Helical minibinder recognition of the PARP9 catalytic domain

A leucine presented on a loop marked the site on the catalytic domain of human PARP9, a protein mono-ADP-ribosyltransferase. The rest of the site comprised neighbouring nonpolar residues, a helical stretch and a proline-rich loop.

Target sequence: IQQQKTQDEMKENIIFLKCPVPPTQELLDQKKQFEKCGLQVLKVEKIDNEVLMAAFQRKKKMMEEKLHRQPVSHRLFQQVPYQFCNVVCRVGFQRMYSTPCDPKYGAGIYFTKNLKNLAEKAKKISAADKLIYVFEAEVLTGFFCQGHPLNIVPPPLSPGAIDGHDSVVDNVSSPETFVIFSGMQAIPQYLWTCTQEYVQSQDYSSGPMRPFAQHPWRGFASG

Starting minibinder, 64 residues: SEIEEFERIIEELLEKLREFVKKGKISEDIYRSIVRYYREYRGNKLPMKFLIRFLRWLVRKLRQ

All structures here were predicted, and every outcome was computed from their interfaces rather than measured. At the start, binder Ile26, Ile30, Trp57 and Leu58 surrounded that leucine, target Leu150, while binder Tyr37, Phe50 and Phe54 converged on target Ile152. Each step mutated the binder and was compared with the working design, the best variant up to that point.

1. Ile30Met/Ile34Tyr/Phe54Ile ranked worse than the start and was discarded. On binder helix 2, Met30 touched target Leu150 as isoleucine had. Ile34 had only grazed target Ile152, whereas Tyr34 lay against it and hydrogen-bonded to the Leu150 backbone. On helix 3, Ile54 kept target Ala107 but lost Ile152, and binder Trp57 left Leu150. These mixed changes did not identify the costly mutation.

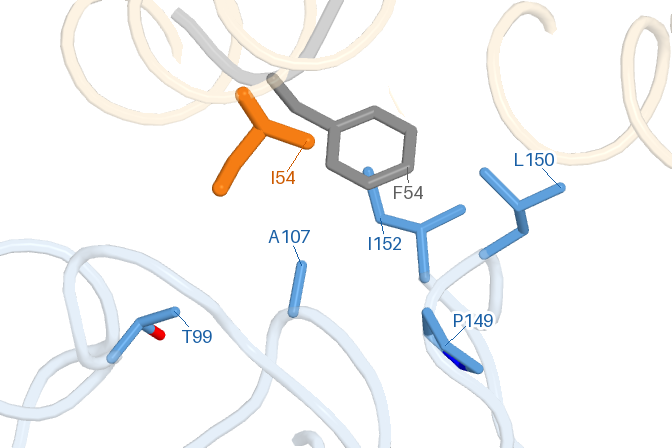
Phe54Ile, with the old side chain gray, the new one orange, and target residues including Ala107 and Ile152 blue. In every panel, a dashed line is a polar contact in that particular model; the text goes by what most predictions agree on, which may be fewer bonds.

2. Asp29Glu/Ile34Tyr/Phe54Ile outperformed the start in silico and became the working design. The pose shifted, Tyr34 again bonded to the target Leu150 backbone, and Ile54 rested on target Ala107. Neither acid at position 29 of helix 2 made steady contact. The contrast with step 1 therefore arose from keeping Ile30, introducing Glu29, or both, although the contacts did not show why.

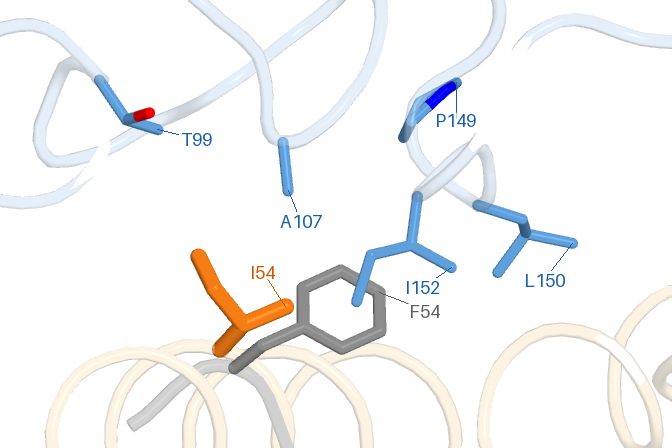
Phe54Ile beside target Thr99, Ala107, Leu150 and Ile152.

3. Leu46Glu left the ranking essentially unchanged and was not kept. Both side chains at this helix 3 position only brushed target Met96, while binder Pro47 gained contact with Met96 and binder Lys61 with target Pro149. A position at the rim could presumably leave its new charge in water.

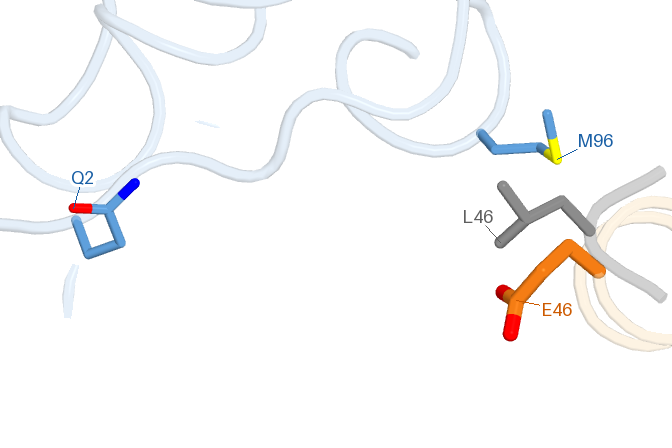
Leu46Glu with target Gln2 and Met96.

4. Ser33Met/Tyr34Met/Trp57Ile was predicted to destabilize the complex greatly and was rejected. Met34, having no hydroxyl, lost the bond to the target Leu150 backbone and made no steady contact. In a shifted pose, binder Met33 reached Leu150 as Ile26 and Ile30 left it, and Ile57 added target Lys104 to the prolines that tryptophan had touched. Losing the tyrosine was a plausible cause, but was not tested alone.

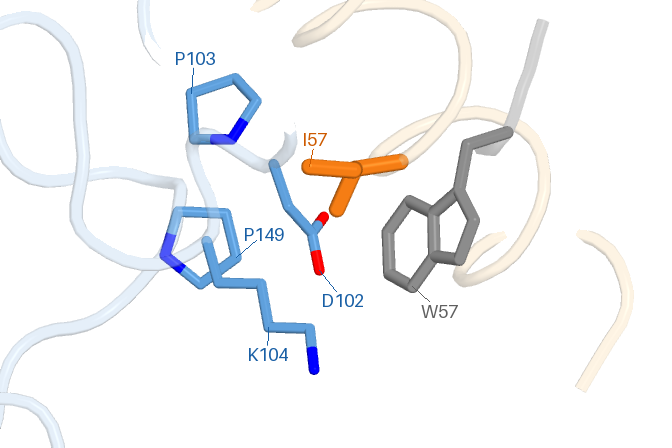
Trp57Ile near target Pro103, Lys104 and Pro149, with the old binder superimposed on the new pose.

5. Arg32Gln/Ile54Glu/Trp57Glu was far less likely to bind, by the model, and was dropped. The binder could not be placed reliably, so no new contacts could be read. Arg32 had made no steady contact, but Ile54 had covered target Ala107 and Trp57 had lain against target Pro103 and Pro149. Such nonpolar surfaces offer a carboxylate little in exchange for its water, which may explain the result.

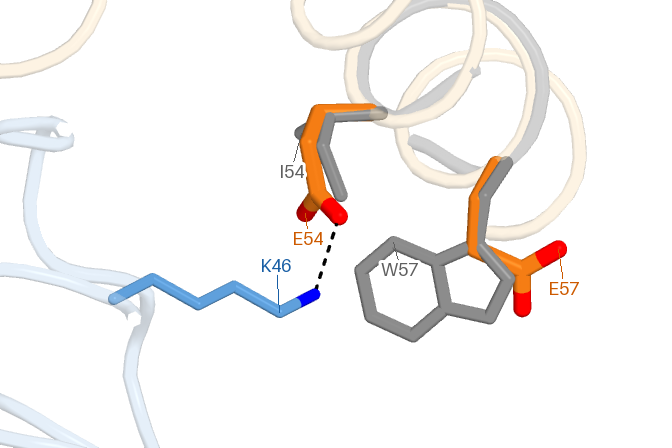
Trp57Glu and Ile54Glu with target Lys46, the old binder superimposed on the new pose.

6. Phe6Ile/Leu46Glu/Trp57Glu ranked level with the working design, which stayed in place. Position 6, on helix 1, remained outside the interface, and Glu46 leaned on target Met96. Glu57 gave up the target prolines and merely grazed Cys101, while binder Lys61 formed a salt bridge with target Asp102. Tolerance of Glu57 here made Ile54Glu the likelier liability in step 5.

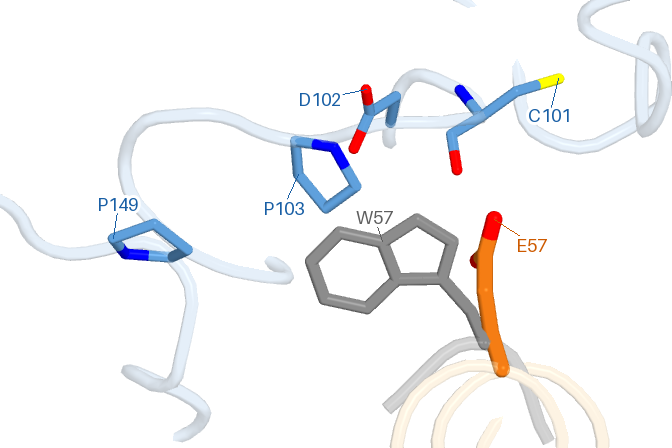
Trp57Glu with target Cys101, Asp102, Pro103 and Pro149.

7. Lys49Arg was expected neither to help nor to hurt, and was set aside. Arginine lay against target Met96 from helix 3 just as lysine had, and binder Tyr37 gained contact with target Arg95. Both basic residues have an aliphatic stem that can rest on a methionine.

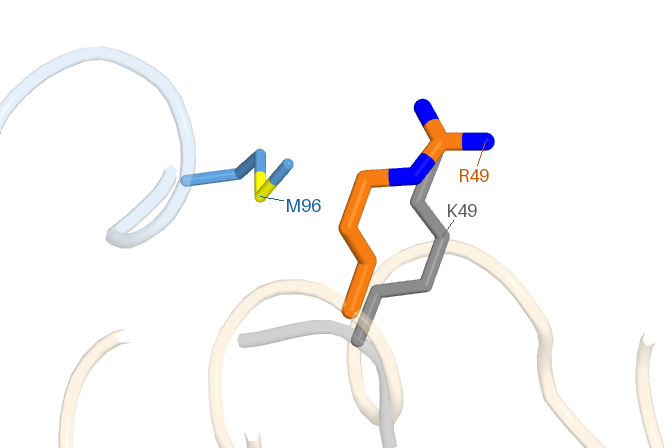
Lys49Arg beside target Met96.

8. Tyr34Phe/Ile54Thr/Trp57Ile underperformed severely in silico and was discarded. No dependable binding mode emerged. Phe34 lacked the hydroxyl for bonding to the target Leu150 backbone, Thr54 brought polarity to a position that had faced target Ala107, and Ile57 removed a broad ring. As in step 4, Tyr34 and Trp57 were lost together, so their effects could not be separated.

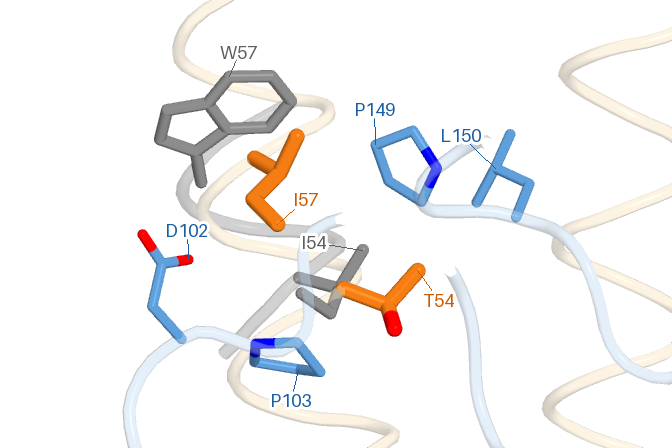
Trp57Ile and Ile54Thr with target Pro103, Pro149 and Leu150, the old binder superimposed on the new pose.

9. With Lys49Leu, the predicted stability of the complex hardly moved, and lysine was retained. Leucine preserved the contact with target Met96. Elsewhere, binder Lys61 paired with target Asp102 and binder Ile26 left target Leu150. Since lysine, arginine and leucine performed alike, position 49 apparently had no need of a charge.

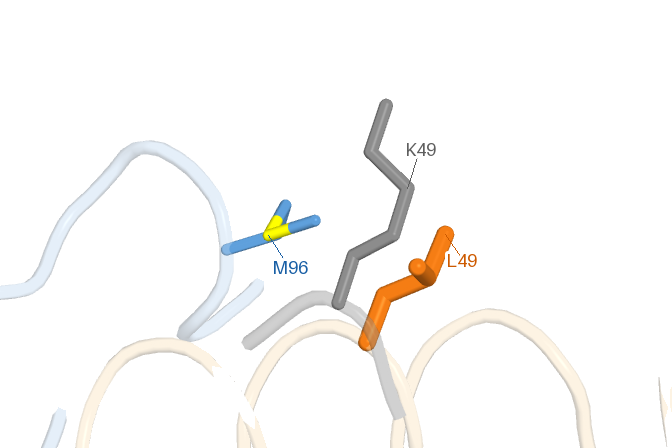
Lys49Leu beside target Met96.

10. Lys23Glu/Ile26Leu/Tyr37Val ranked far better and was carried forward whole. Position 23 on helix 1 still made no steady contact, Leu26 in the binder's loop kept target Leu150, and Val37 on helix 2 kept target Ile152. Binder Tyr41 now hydrogen-bonded to target Arg95, and binder Ser33 and Pro47 settled against target Val153 and Met96, respectively. The smaller valine may have let helix 2 seat more closely, though none of the mutations was tested alone.

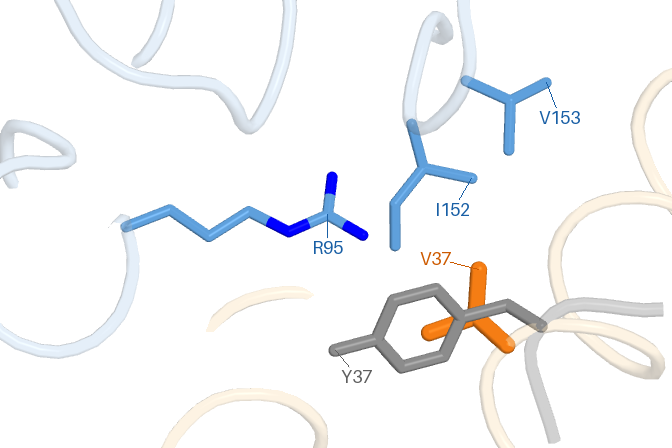
Tyr37Val with target Arg95, Ile152 and Val153.

11. Phe50Trp was predicted to stabilize the complex slightly and joined the working design. From helix 3, phenylalanine had touched target Arg95, Met96 and Thr99. Tryptophan kept these, extended to Ala107 and Ile152, and hydrogen-bonded to Thr99 and the Arg95 backbone. The indole's larger face and NH group probably suited this partly polar surface.

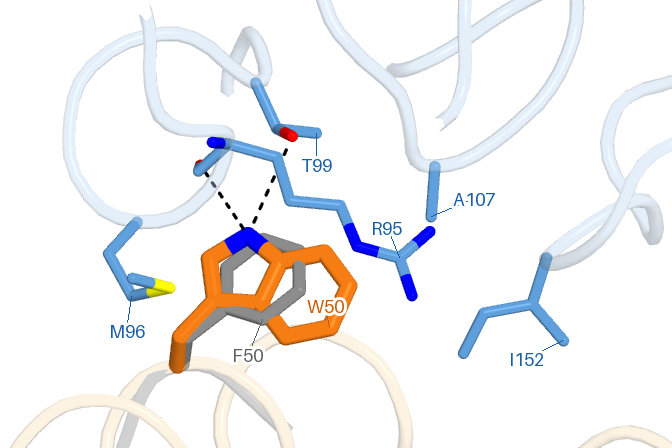
Phe50Trp among target Arg95, Met96, Thr99, Ala107 and Ile152.

12. Tyr34Trp/Pro47Tyr/Arg53Ser was about as likely to bind, by the model, and was not adopted. Trp34 preserved the bond to the target Leu150 backbone and covered more nonpolar surface, including Ala107. Tyr47 only skimmed the target, Ser53 lost arginine's bonds to the backbone of target Thr99 and Pro100, and binder Tyr41 released target Arg95. Gains and losses may have cancelled.

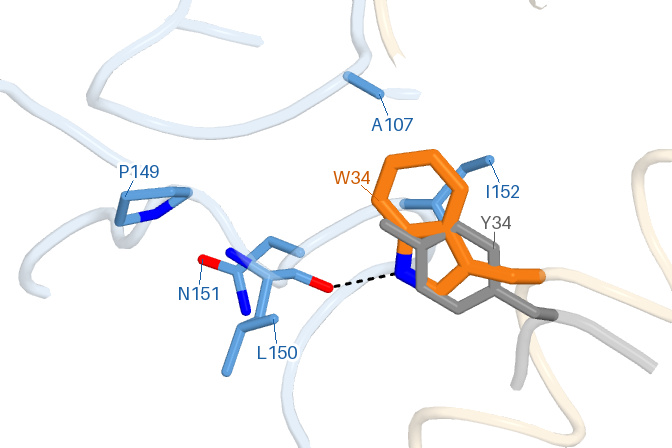
Tyr34Trp with target Ala107, Leu150 and Ile152.

13. Ser33Trp/Val37Trp/Pro47Tyr was expected to hurt substantially and was rejected. Both new tryptophans found target Ile152, with Trp37 also reaching Arg95 and Ala107, while Tyr47 stayed on target Met96. However, binder Tyr34 and Tyr41 lost their hydrogen bonds to the target. Bulk on helix 2 plausibly displaced these groups, whose bonds depend on precise distance and angle.

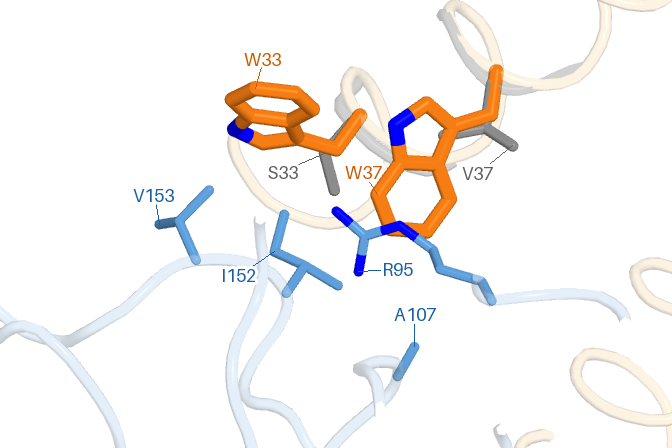
Val37Trp and Ser33Trp with target Arg95, Ala107, Ile152 and Val153, the old binder superimposed on the new pose.

14. Leu58Thr narrowly outperformed the working design in silico and was kept. Leucine on helix 3 had pressed against target Leu150, which threonine scarcely reached. Binder Leu46 gained target Tyr97, while binder Trp57 lost a hydrogen bond to target Asp102. The contacts offered no clear explanation for the small gain.

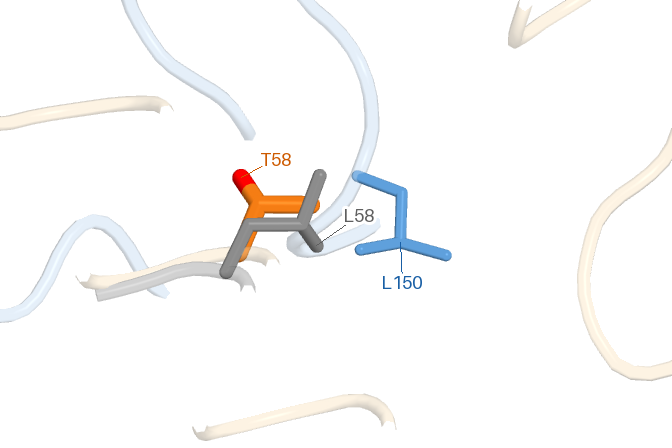
Leu58Thr beside target Leu150.

15. Pro47Gln/Trp50Phe/Trp57Met made no appreciable difference to the ranking and was left behind. Gln47, like proline, only brushed target Met96. Phe50 lost the indole's hydrogen bonds and its reach to target Ala107 and Ile152, and Met57 held target Pro103 but not Pro149. A new salt bridge between binder Lys61 and target Asp102 may have compensated, and the advantage of Trp50 had been small anyway.

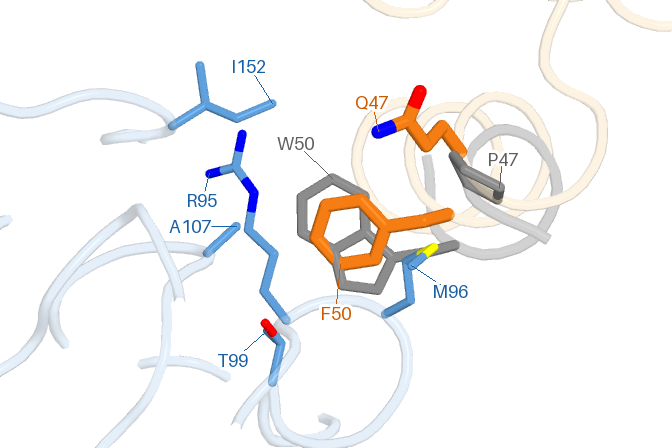
Trp50Phe and Pro47Gln with target Arg95, Met96 and Thr99.

16. Pro47Gln alone was likewise predicted to be neutral, so proline stayed. Either residue made only glancing contact with target Met96. Binder Trp57 regained its bond to target Asp102 as binder Leu46 left target Tyr97. The rigidity of proline seemed unnecessary this early in helix 3.

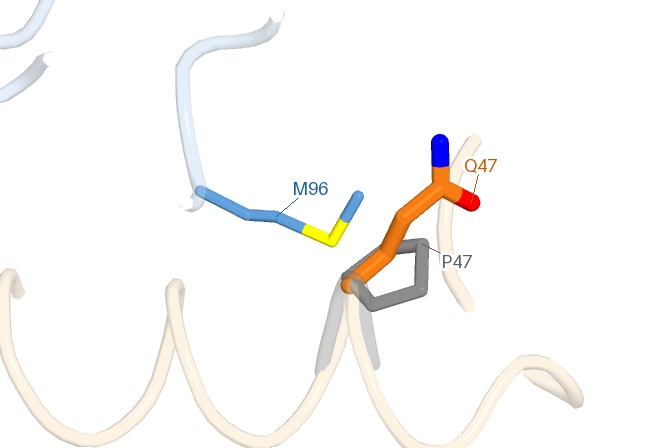
Pro47Gln beside target Met96.

17. Trp50Glu was predicted to destabilize the complex and was discarded. Glutamate still touched target Arg95 and Met96, but lost the hydrogen bonds and the contacts with Ala107 and Ile152, and formed no salt bridge with the arginine. Binder Arg53 also lost its bond to the target Thr99 backbone. Since phenylalanine had served nearly as well as tryptophan, lost aromatic surface or a poorly accommodated charge was the likely cost.

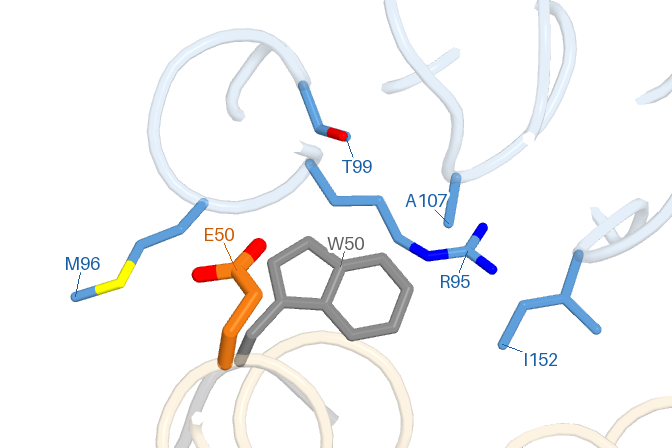
Trp50Glu among target Arg95, Met96, Thr99, Ala107 and Ile152.

18. Trp57Glu performed on a par with the working design in silico and was not retained. Glutamate left target Pro103 and Pro149 and hydrogen-bonded to the backbone of target Asp102, bringing like charges together. Binder Arg60 formed a salt bridge with that aspartate, perhaps offsetting the repulsion. As in step 6, the tryptophan appeared dispensable.

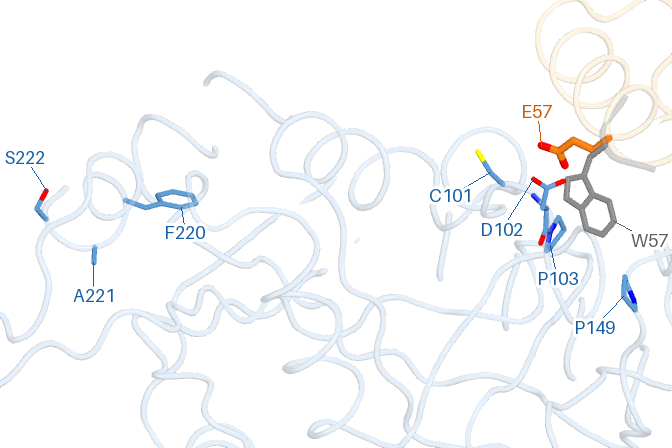
Trp57Glu with target Cys101, Asp102, Pro103 and Pro149.

19. Ile54Phe, a return to the starting residue, ranked slightly worse, and isoleucine remained. The ring touched target Pro100 and Ile152 as well as Ala107, but the pose shifted. Binder Ser33 left target Val153, and binder Leu46 left target Met96 and Tyr97. The larger side chain seemed to gain local contact at the expense of the fit elsewhere.

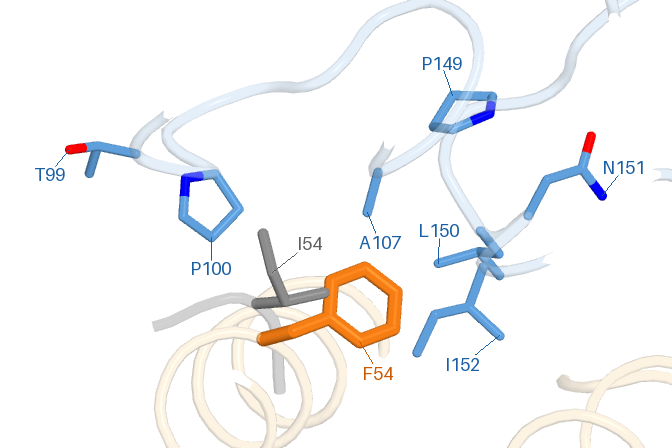
Ile54Phe with target Pro100, Ala107 and Ile152.

The best design overall was that of step 14, which ranked far better than the start and had a confidently predicted interface. It carried Lys23Glu/Ile26Leu/Asp29Glu/Ile34Tyr/Tyr37Val/Phe50Trp/Phe54Ile/Leu58Thr.

Final sequence: SEIEEFERIIEELLEKLREFVKEGKLSEEIYRSYVRVYREYRGNKLPMKWLIRILRWTVRKLRQ

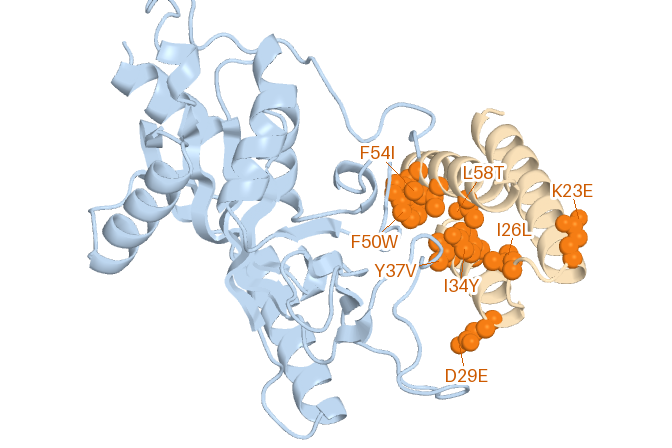
The final complex, with the target pale blue, the binder pale orange, and side chains that differ from the start as orange spheres.

The predictions favored a nonpolar core on binder helices 2 and 3, supported by hydrogen bonds to the target backbone. Binder position 50 called for an aromatic ring against target Arg95, Met96 and Thr99, with tryptophan slightly ahead of phenylalanine. Position 34 suited a ring able to donate a hydrogen bond to the target Leu150 backbone, as tyrosine and tryptophan did. Compact aliphatic residues filled in around them: Ile30 on target Leu150, Val37 on target Ile152 and Ile54 on target Ala107. Binder Tyr41 and Arg53 added hydrogen bonds, while positions 46, 47, 49 and 57 tolerated quite different side chains.

The predictions disfavored glutamate at binder position 50 and, mildly, phenylalanine at 54. On the less direct evidence of combined mutations, they also argued against polar residues at 54, paired bulky rings at 33 and 37, and removing the hydrogen-bond donor at 34.